# Fitting a minibinder to RNA 2',3'-cyclic phosphodiesterase

A phenylalanine sits on a strand of our target, RNA 2',3'-cyclic phosphodiesterase, beside a glycine-rich turn and amid many arginines. What should a 65-residue minibinder offer such a surface? Every structure and outcome here is a computed prediction, untested by experiment.

Target sequence: MRSFLAVALPESLRQALVRVQAAVPVGRPVDEDNLHLTLAFLDDQPDHALAALHDALVARSLPAARLDVSGIALFGGRVPRLLAADVVREPGLVALRDACLGAVREAGIALPRSRFRPHVTLVRFGPGIRDAGPRLERAVAALAGLRLPGMAAEAVGLYASTLTPAGPVYEELARYGLGGMQ

Starting binder: VYYFDFDDDAPLSPRTARALQELLDDDELFARFARERGMNPDEVLERFWSMSNEELERAFRRFMR

This is the structural model for those sequences.
């Protein structure tokens, strides 16, 4: 089962990010129900590994974390493939991810080492973006100073990912409270 | 040119930079790359976002074989 661990966004942050998506006149906005901050990709895992991960996460006291959106970033080759909200790499968020990775190791899941670059993907771009470069550049310039009020992360979710003809569908398999909110 | 900037990474080798650029600029190649690995294209993008240049070098050595 394709799976990942992510912070599910607070409603107020999700609503604010939908308004940011509306300020980008090109591309395909990520469905608001799919907006998330990935903590770890787990790849394909058998059900018994996910059950062990669930037990390890339930047994932990996951630290509280803050979600501070500060700017936007682009990713791609000569033309962009996605635009994301940058999230400040604050110590509580790093500690939350580290606790999740500890649970992943306890479950016997081996992951390659990776950097933590917290972000929320907002817009994806297809081939037509090559013709819309100046419009995208203007939107990026307008969003360069983006700052949203810092908000408490509410939970970590374990998600399954299924690709459909309409795009990826994410199913929340489980949810874990933060800062003693279990 | 609009792609992410990593302040403290060593630069990608020219070979890896070209391979990554070719992959990201060709929708059919990108979709095939994802299918061969049991991934959707959006997951591949998110994964690349999390990689350092050193990690990308290792990943593309395997891909280019």
């Amino acid at each position: 089962m394709r799976s990942f661990l992510a912070v599910a966004l607070p409603e107020s942050l999700r609503q604010a990010l939908v308004r940011v998506q509306a300020a980008v006149p090109v591309g395909r906005p990520v469905d608001e129900d799919n907006l998330h901050l990935t903590l770890a990709f787990l790849d394909d895992q058998p059900d018994h590994a996910l059950a062990a991960l669930h037990d390890a996460l339930v047994a932990r006291s996951l630290p509280a974390a803050r979600l501070d959106v500060s700017g936007i970033a682009l990713f791609g080759g000569r033309v962009p493939r996605l635009l994301a909200a940058d999230v400040v790499r604050e110590p509580g968020l790093v500690a939350l991810r580290d606790a999740c990775l500890g649970a992943v190791r306890e479950a016997g899941i081996a992951l390659p080492r990776s950097r933590f670059r917290p972000h929320v993907t907002l817009v994806r771009f297809g081939p037509g973006i090559r013709d819309a470069g100046p419009r995208l550049e203007r939107a990026v310039a307008a969003l360069a100073g983006l700052r949203l009020p810092g908000m408490a992360a509410e939970a970590v979710g374990l998600y399954a990912s299924t690709l459909t003809p309409a795009g990826p569908v994410y199913e929340e398999l489980a949810r874990y409270g933060l800062g003693g909110m279990q | 040119v609009y792609y992410f900037d990593f302040d403290d990474d060593a630069p990608l080798s020219p070979r890896t930079a070209r391979a990554l650029q070719e992959l990201l600029d060709d929708d059919e190649l990108f979709a095939r790359f994802a299918r061969e690995r049991g991934m959707n294209p959006d997951e591949v993008l998110e994964r690349f976002w999390s990689m350092s240049n050193e990690e990308l070098e290792r990943a593309f050595r395997r891909f280019m074989r």

That phenylalanine is target F75. Each candidate applies its mutations to the best design so far, initially the starting binder.

## D42E and W49D

Problem: Would the D42E, W49D variant bind better or worse than the starting design?

Solution: Neither; it is predicted to be about the same. In binder helix 3, W49 packs against target F75, L82, R117 and H119, among others. Aspartate loses most of that packing but forms a salt bridge with target R117, which may compensate. Binder E42 keeps the bridge to target R124. Neither mutation is kept.

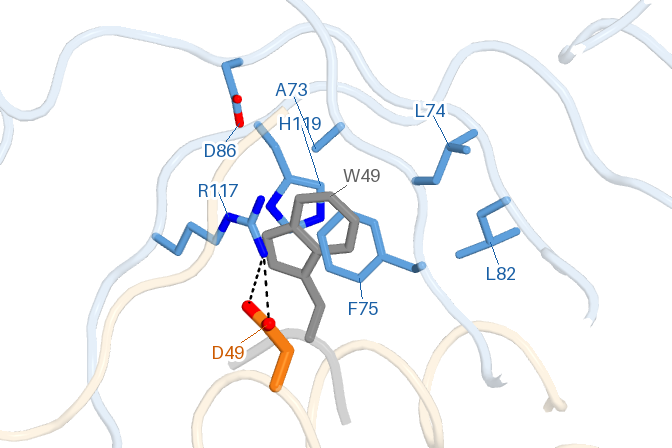
W49D near target F75, R117 and H119, with the old side chain gray, the new one orange and target residues blue. These views use one predicted model apiece and draw its polar contacts as dashes; some don't hold up in repeat predictions, and the text doesn't count them.

## E46K and S52A

Problem: Do E46K and S52A improve affinity?

Solution: No, predicted affinity is poorer. Binder E46, in helix 3, hydrogen-bonds to target H119 and T121 and pairs with R124, whereas the loop serine only grazes target R115. The variant has no reliable placement. A positive lysine facing arginine is a plausible cause, though it is not tested alone.

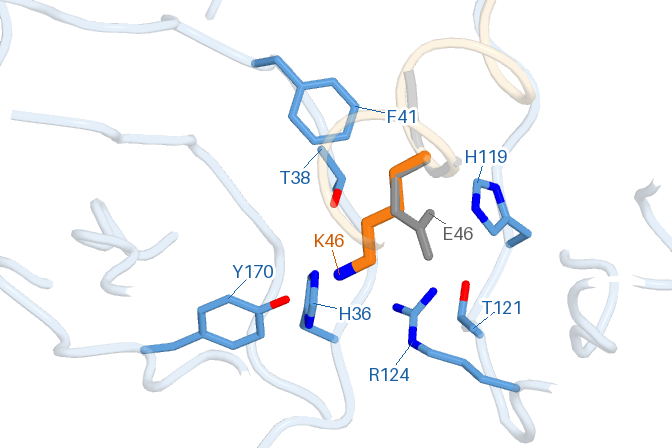
E46K, laid onto the earlier pose, near target H119, T121 and R124.

## E46K and S50I

Problem: What is the binding outcome of E46K with S50I?

Solution: A predicted reduction, again without a dependable pose. Binder S50, in helix 3, bonds to target R115 through its backbone, which isoleucine could in principle also do. Suspicion therefore falls on the recurring charge reversal.

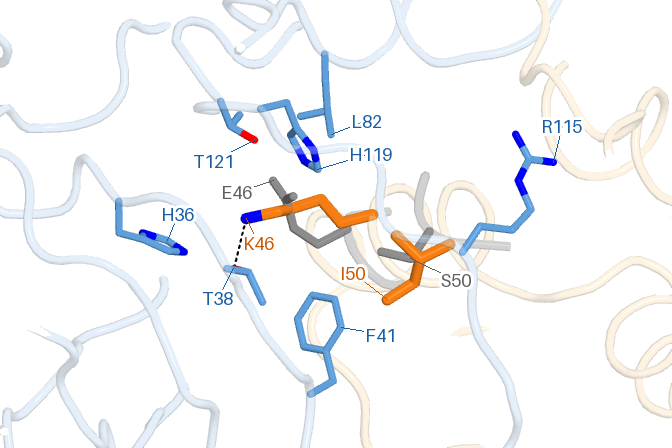
E46K and S50I near target F41, R115, H119 and T121.

## F6E and P41I

Problem: Would we regret ordering F6E with P41I?

Solution: Not really; predicted binding is about unchanged. Binder loop residue F6 rests against target R117, and glutamate finds no lasting partner. Position 41, in helix 3, has no steady contact either way. The lost packing seems dispensable, but we keep the starting design.

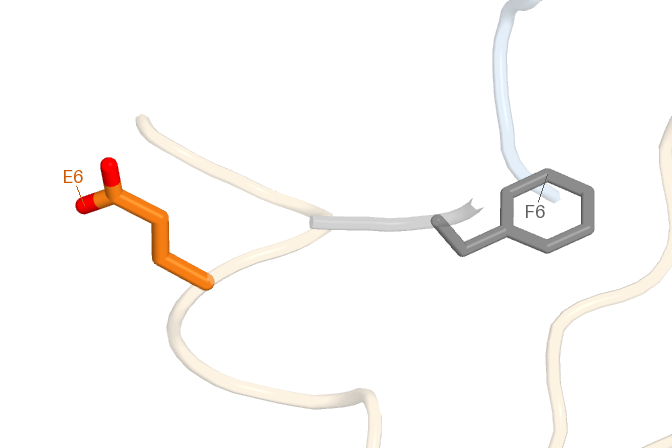
F6E, with the old binder laid onto the new pose and no target residue close enough to draw.

## F4L and E55Q

Problem: How does F4L with E55Q stack up against the best design so far?

Solution: Roughly level in predicted binding. The binder's opening loop gives up its F4 packing on target F75, while Q55 in helix 4 gains a hydrogen bond to the backbone of target R113. These changes may cancel, or both may matter little. Neither is kept.

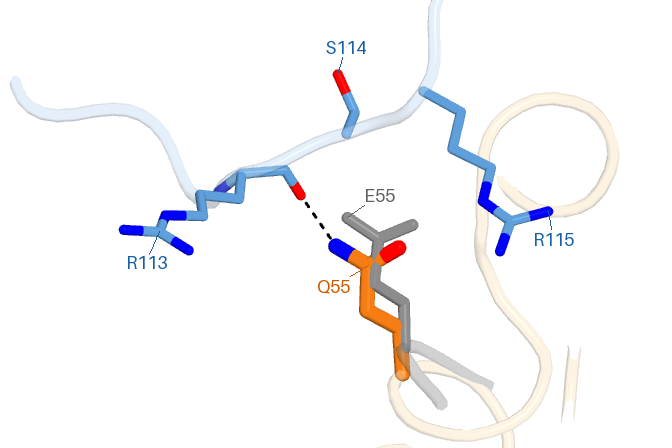
E55Q near target R113, S114 and R115.

## Q21W and E43I

Problem: Would the Q21W, E43I variant bind better or worse?

Solution: Worse, by prediction, and its pose is uncertain. Binder Q21, in helix 1, lies against target R78, and binder E43, in helix 3, pairs with target R2. Tryptophan might crowd the target loop, and isoleucine cannot form a salt bridge; either could be responsible.

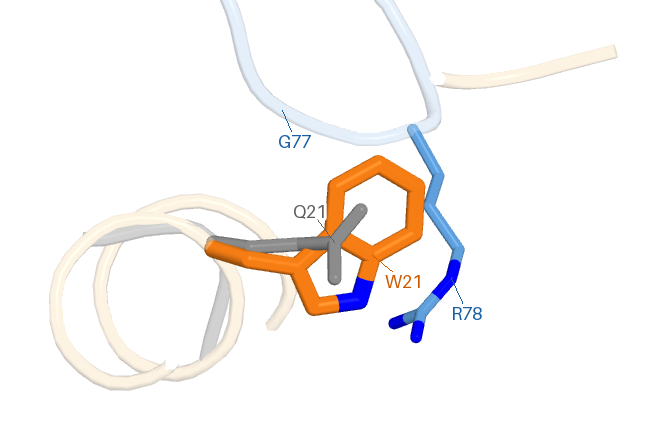
Q21W, laid onto the earlier pose, near target G77 and R78.

## Y3F and M39K

Problem: Do Y3F and M39K give better affinity?

Solution: No, computed affinity is poorer, with no trustworthy pose. Binder Y3 packs against target G76, and M39, in another loop, brushes target R2. Lysine could repel that arginine, but we cannot separate this from losing tyrosine's hydroxyl.

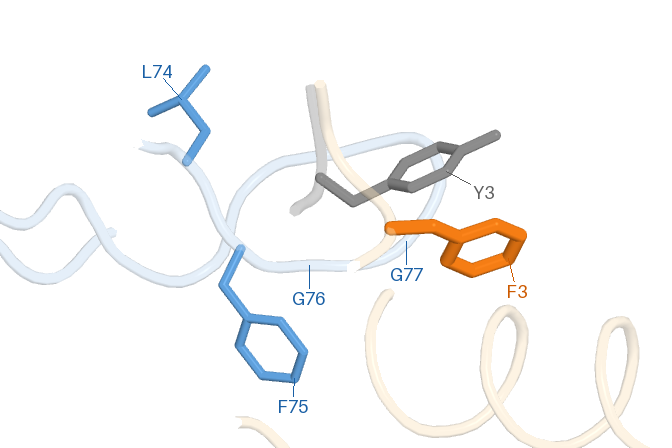
Y3F near target L74, F75, G76 and G77.

## Q21L and N40S

Problem: What is the binding outcome of Q21L with N40S?

Solution: A predicted improvement, and both mutations carry forward. Binder position 21 shifts its packing from target R78 to G77, where the absence of a side chain may let leucine nestle close. The smaller loop residue S40 draws back from target L163, and binder Y3 gains a backbone hydrogen bond with target G76. The credit belongs to the pair.

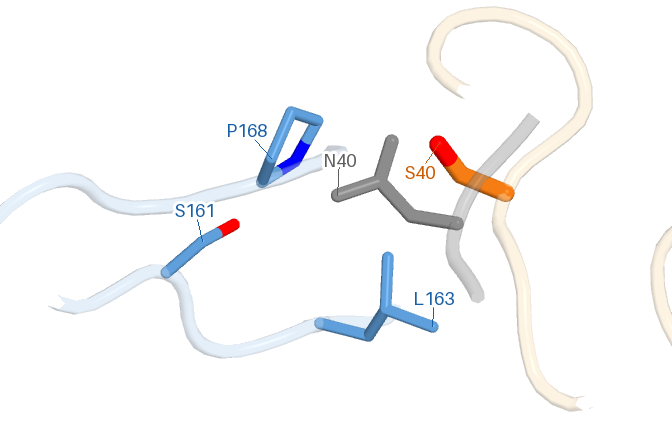
N40S near target S161, L163 and P168.

## W49I and S50F

Problem: Would we regret ordering W49I with S50F?

Solution: No, the pair is predicted to improve binding, and both are kept. Binder I49 still packs against target F75 and H119, although tryptophan's hydrogen bonds and wider reach are gone. Binder F50 retains the backbone bond to target R115 and adds packing on target T38 and F41. Covering that neighboring patch with a ring may outweigh the loss.

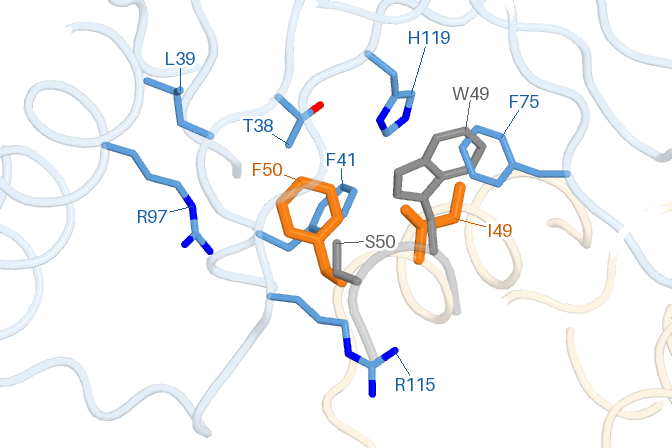
W49I and S50F near target T38, F41, F75 and H119.

## L21Q and D42E

Problem: How does L21Q with D42E stack up?

Solution: Roughly level in predicted binding, so neither is adopted. The restored binder glutamine returns to target R78. Binder E42 packs against target L82 and R124 but loses aspartate's salt bridges to R28 and R124. This tie cautions us against crediting leucine alone for the earlier gain.

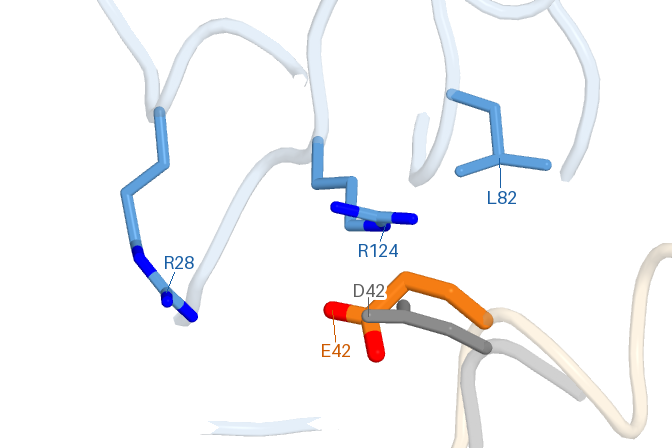
D42E near target R28, L82 and R124.

## F30K and S52V

Problem: Would the F30K, S52V variant bind better or worse?

Solution: Far worse, the prediction says, with no convincing pose. Binder F30, in helix 2, packs against target R81, while S52 only skims the target loop from R113 to R115. Aromatic rings suit arginine, whereas lysine brings a like charge. That is a plausible explanation, though valine may contribute.

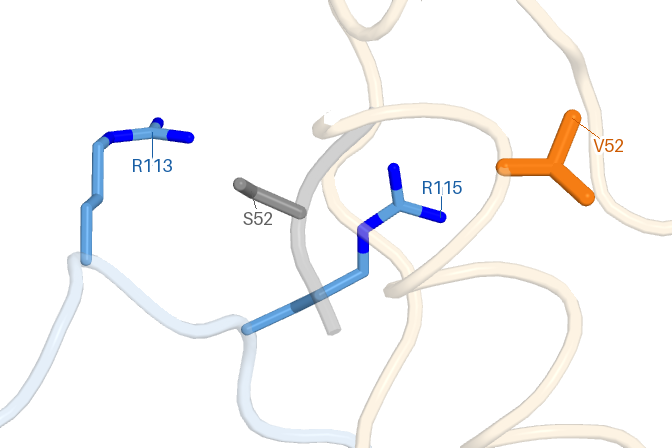
S52V, laid onto the earlier pose, near target R113 and R115.

## E22D and S52P

Problem: Do E22D and S52P give better affinity?

Solution: Yes, predicted affinity is better, and both carry forward. In binder helix 1, E22 has no steady partner, but the shorter aspartate pairs with target R78. Binder P52 packs against target R113 and S114, perhaps also stiffening its own loop. Binder Y3 gains packing along target L74 to G76, so several changes could contribute.

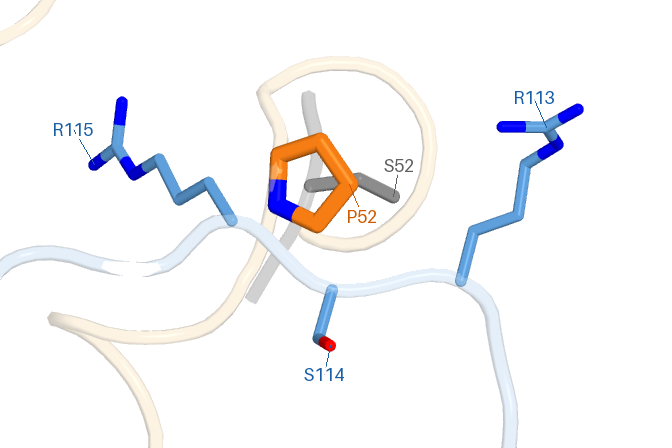
S52P near target R113, S114 and R115.

## D42E and E54D

Problem: What is the binding outcome of D42E with E54D?

Solution: A predicted reduction, even though binder D54, in helix 4, gains a salt bridge with target R113 and binder E42 keeps one with target R124. Nearby, binder E43 loses target S161 and P168, and binder E46 loses its bond to target T121. Those shifts may explain the drop, but D42E also appears in level candidates, so we cannot simply blame it.

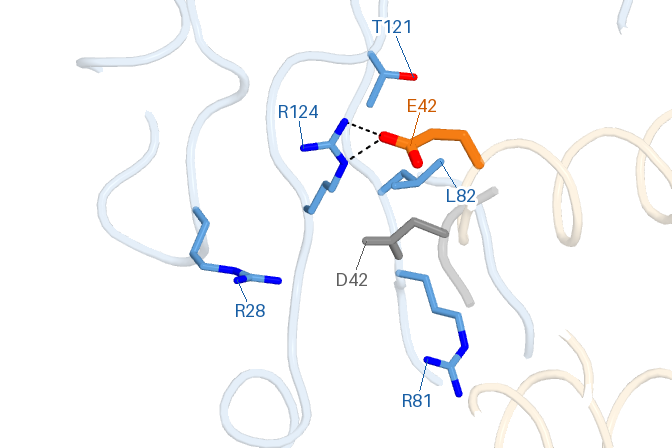
D42E near target L82, T121 and R124.

## E43A and L45Q

Problem: Would we regret ordering E43A with L45Q?

Solution: Probably; predicted binding gets far worse. Alanine surrenders binder E43's salt bridge to target R2, hydrogen bond to S161 and packing on P168. Binder L45, also in helix 3, rests against target F75, R81 and L82, and polar glutamine retains only R81. Charge pairing and hydrophobic packing vanish together, and either loss could dominate.

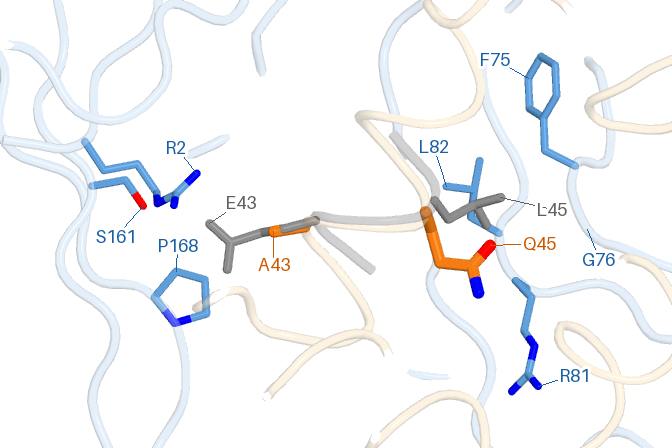
L45Q and E43A near target R2, F75, L82 and S161.

## D22L and F30T

Problem: How does D22L with F30T stack up?

Solution: Far behind in predicted binding. Binder L22 loses the salt bridge to target R78, and binder T30 loses the packing on target R81. Binder Y3 also leaves target L74 to G76. Both candidates replacing F30 fare much worse, which suggests its ring matters, although neither changes it alone.

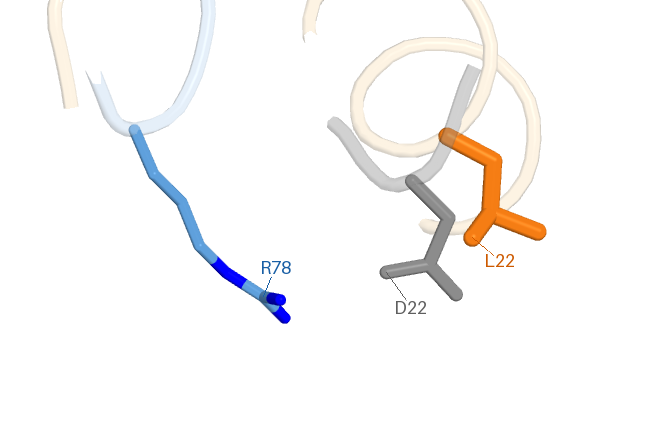
D22L near target R78.

## What this target wants

The best design overall carries Q21L, E22D, N40S, W49I, S50F and S52P. Its interface is confidently modelled, and it is predicted to bind far better than the start.

Final binder: VYYFDFDDDAPLSPRTARALLDLLDDDELFARFARERGMSPDEVLERFIFMPNEELERAFRRFMR

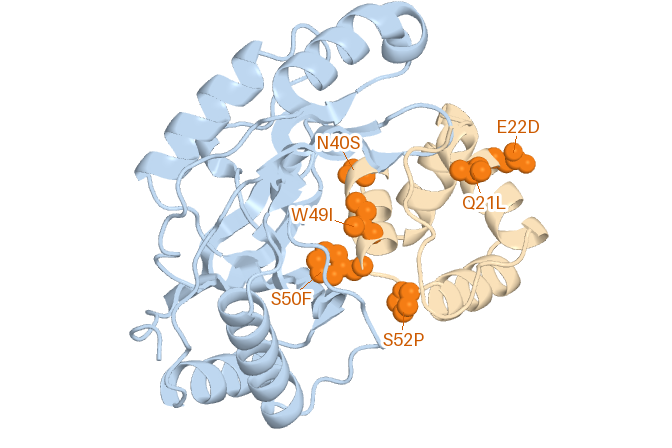
The final complex, with the target pale blue, the binder pale orange and side chains that differ from the start as orange spheres.

The predictions favor a hydrophobic center on helix 3: binder L45 and I49 against target F75, and F50 against target T38 and F41. Tryptophan is not required at binder position 49. Around this center, binder Y3, L21 and L24 cover the target's glycine turn, F30 offers a ring to target R81, and P52 meets target R113 and S114.

They also favor well-placed acids: binder D22 and D25 for target R78, D27 for target R81, D42 for target R124, E43 for target R2, and E46 for target H119 and T121. Because mutations come in pairs, these individual roles remain inferences.

The predictions argue against lysine near the target's arginines, against removing the acid at binder 43 or the ring at binder 30, and against making binder 45 polar. An extra salt bridge at the rim does not guarantee better predicted binding.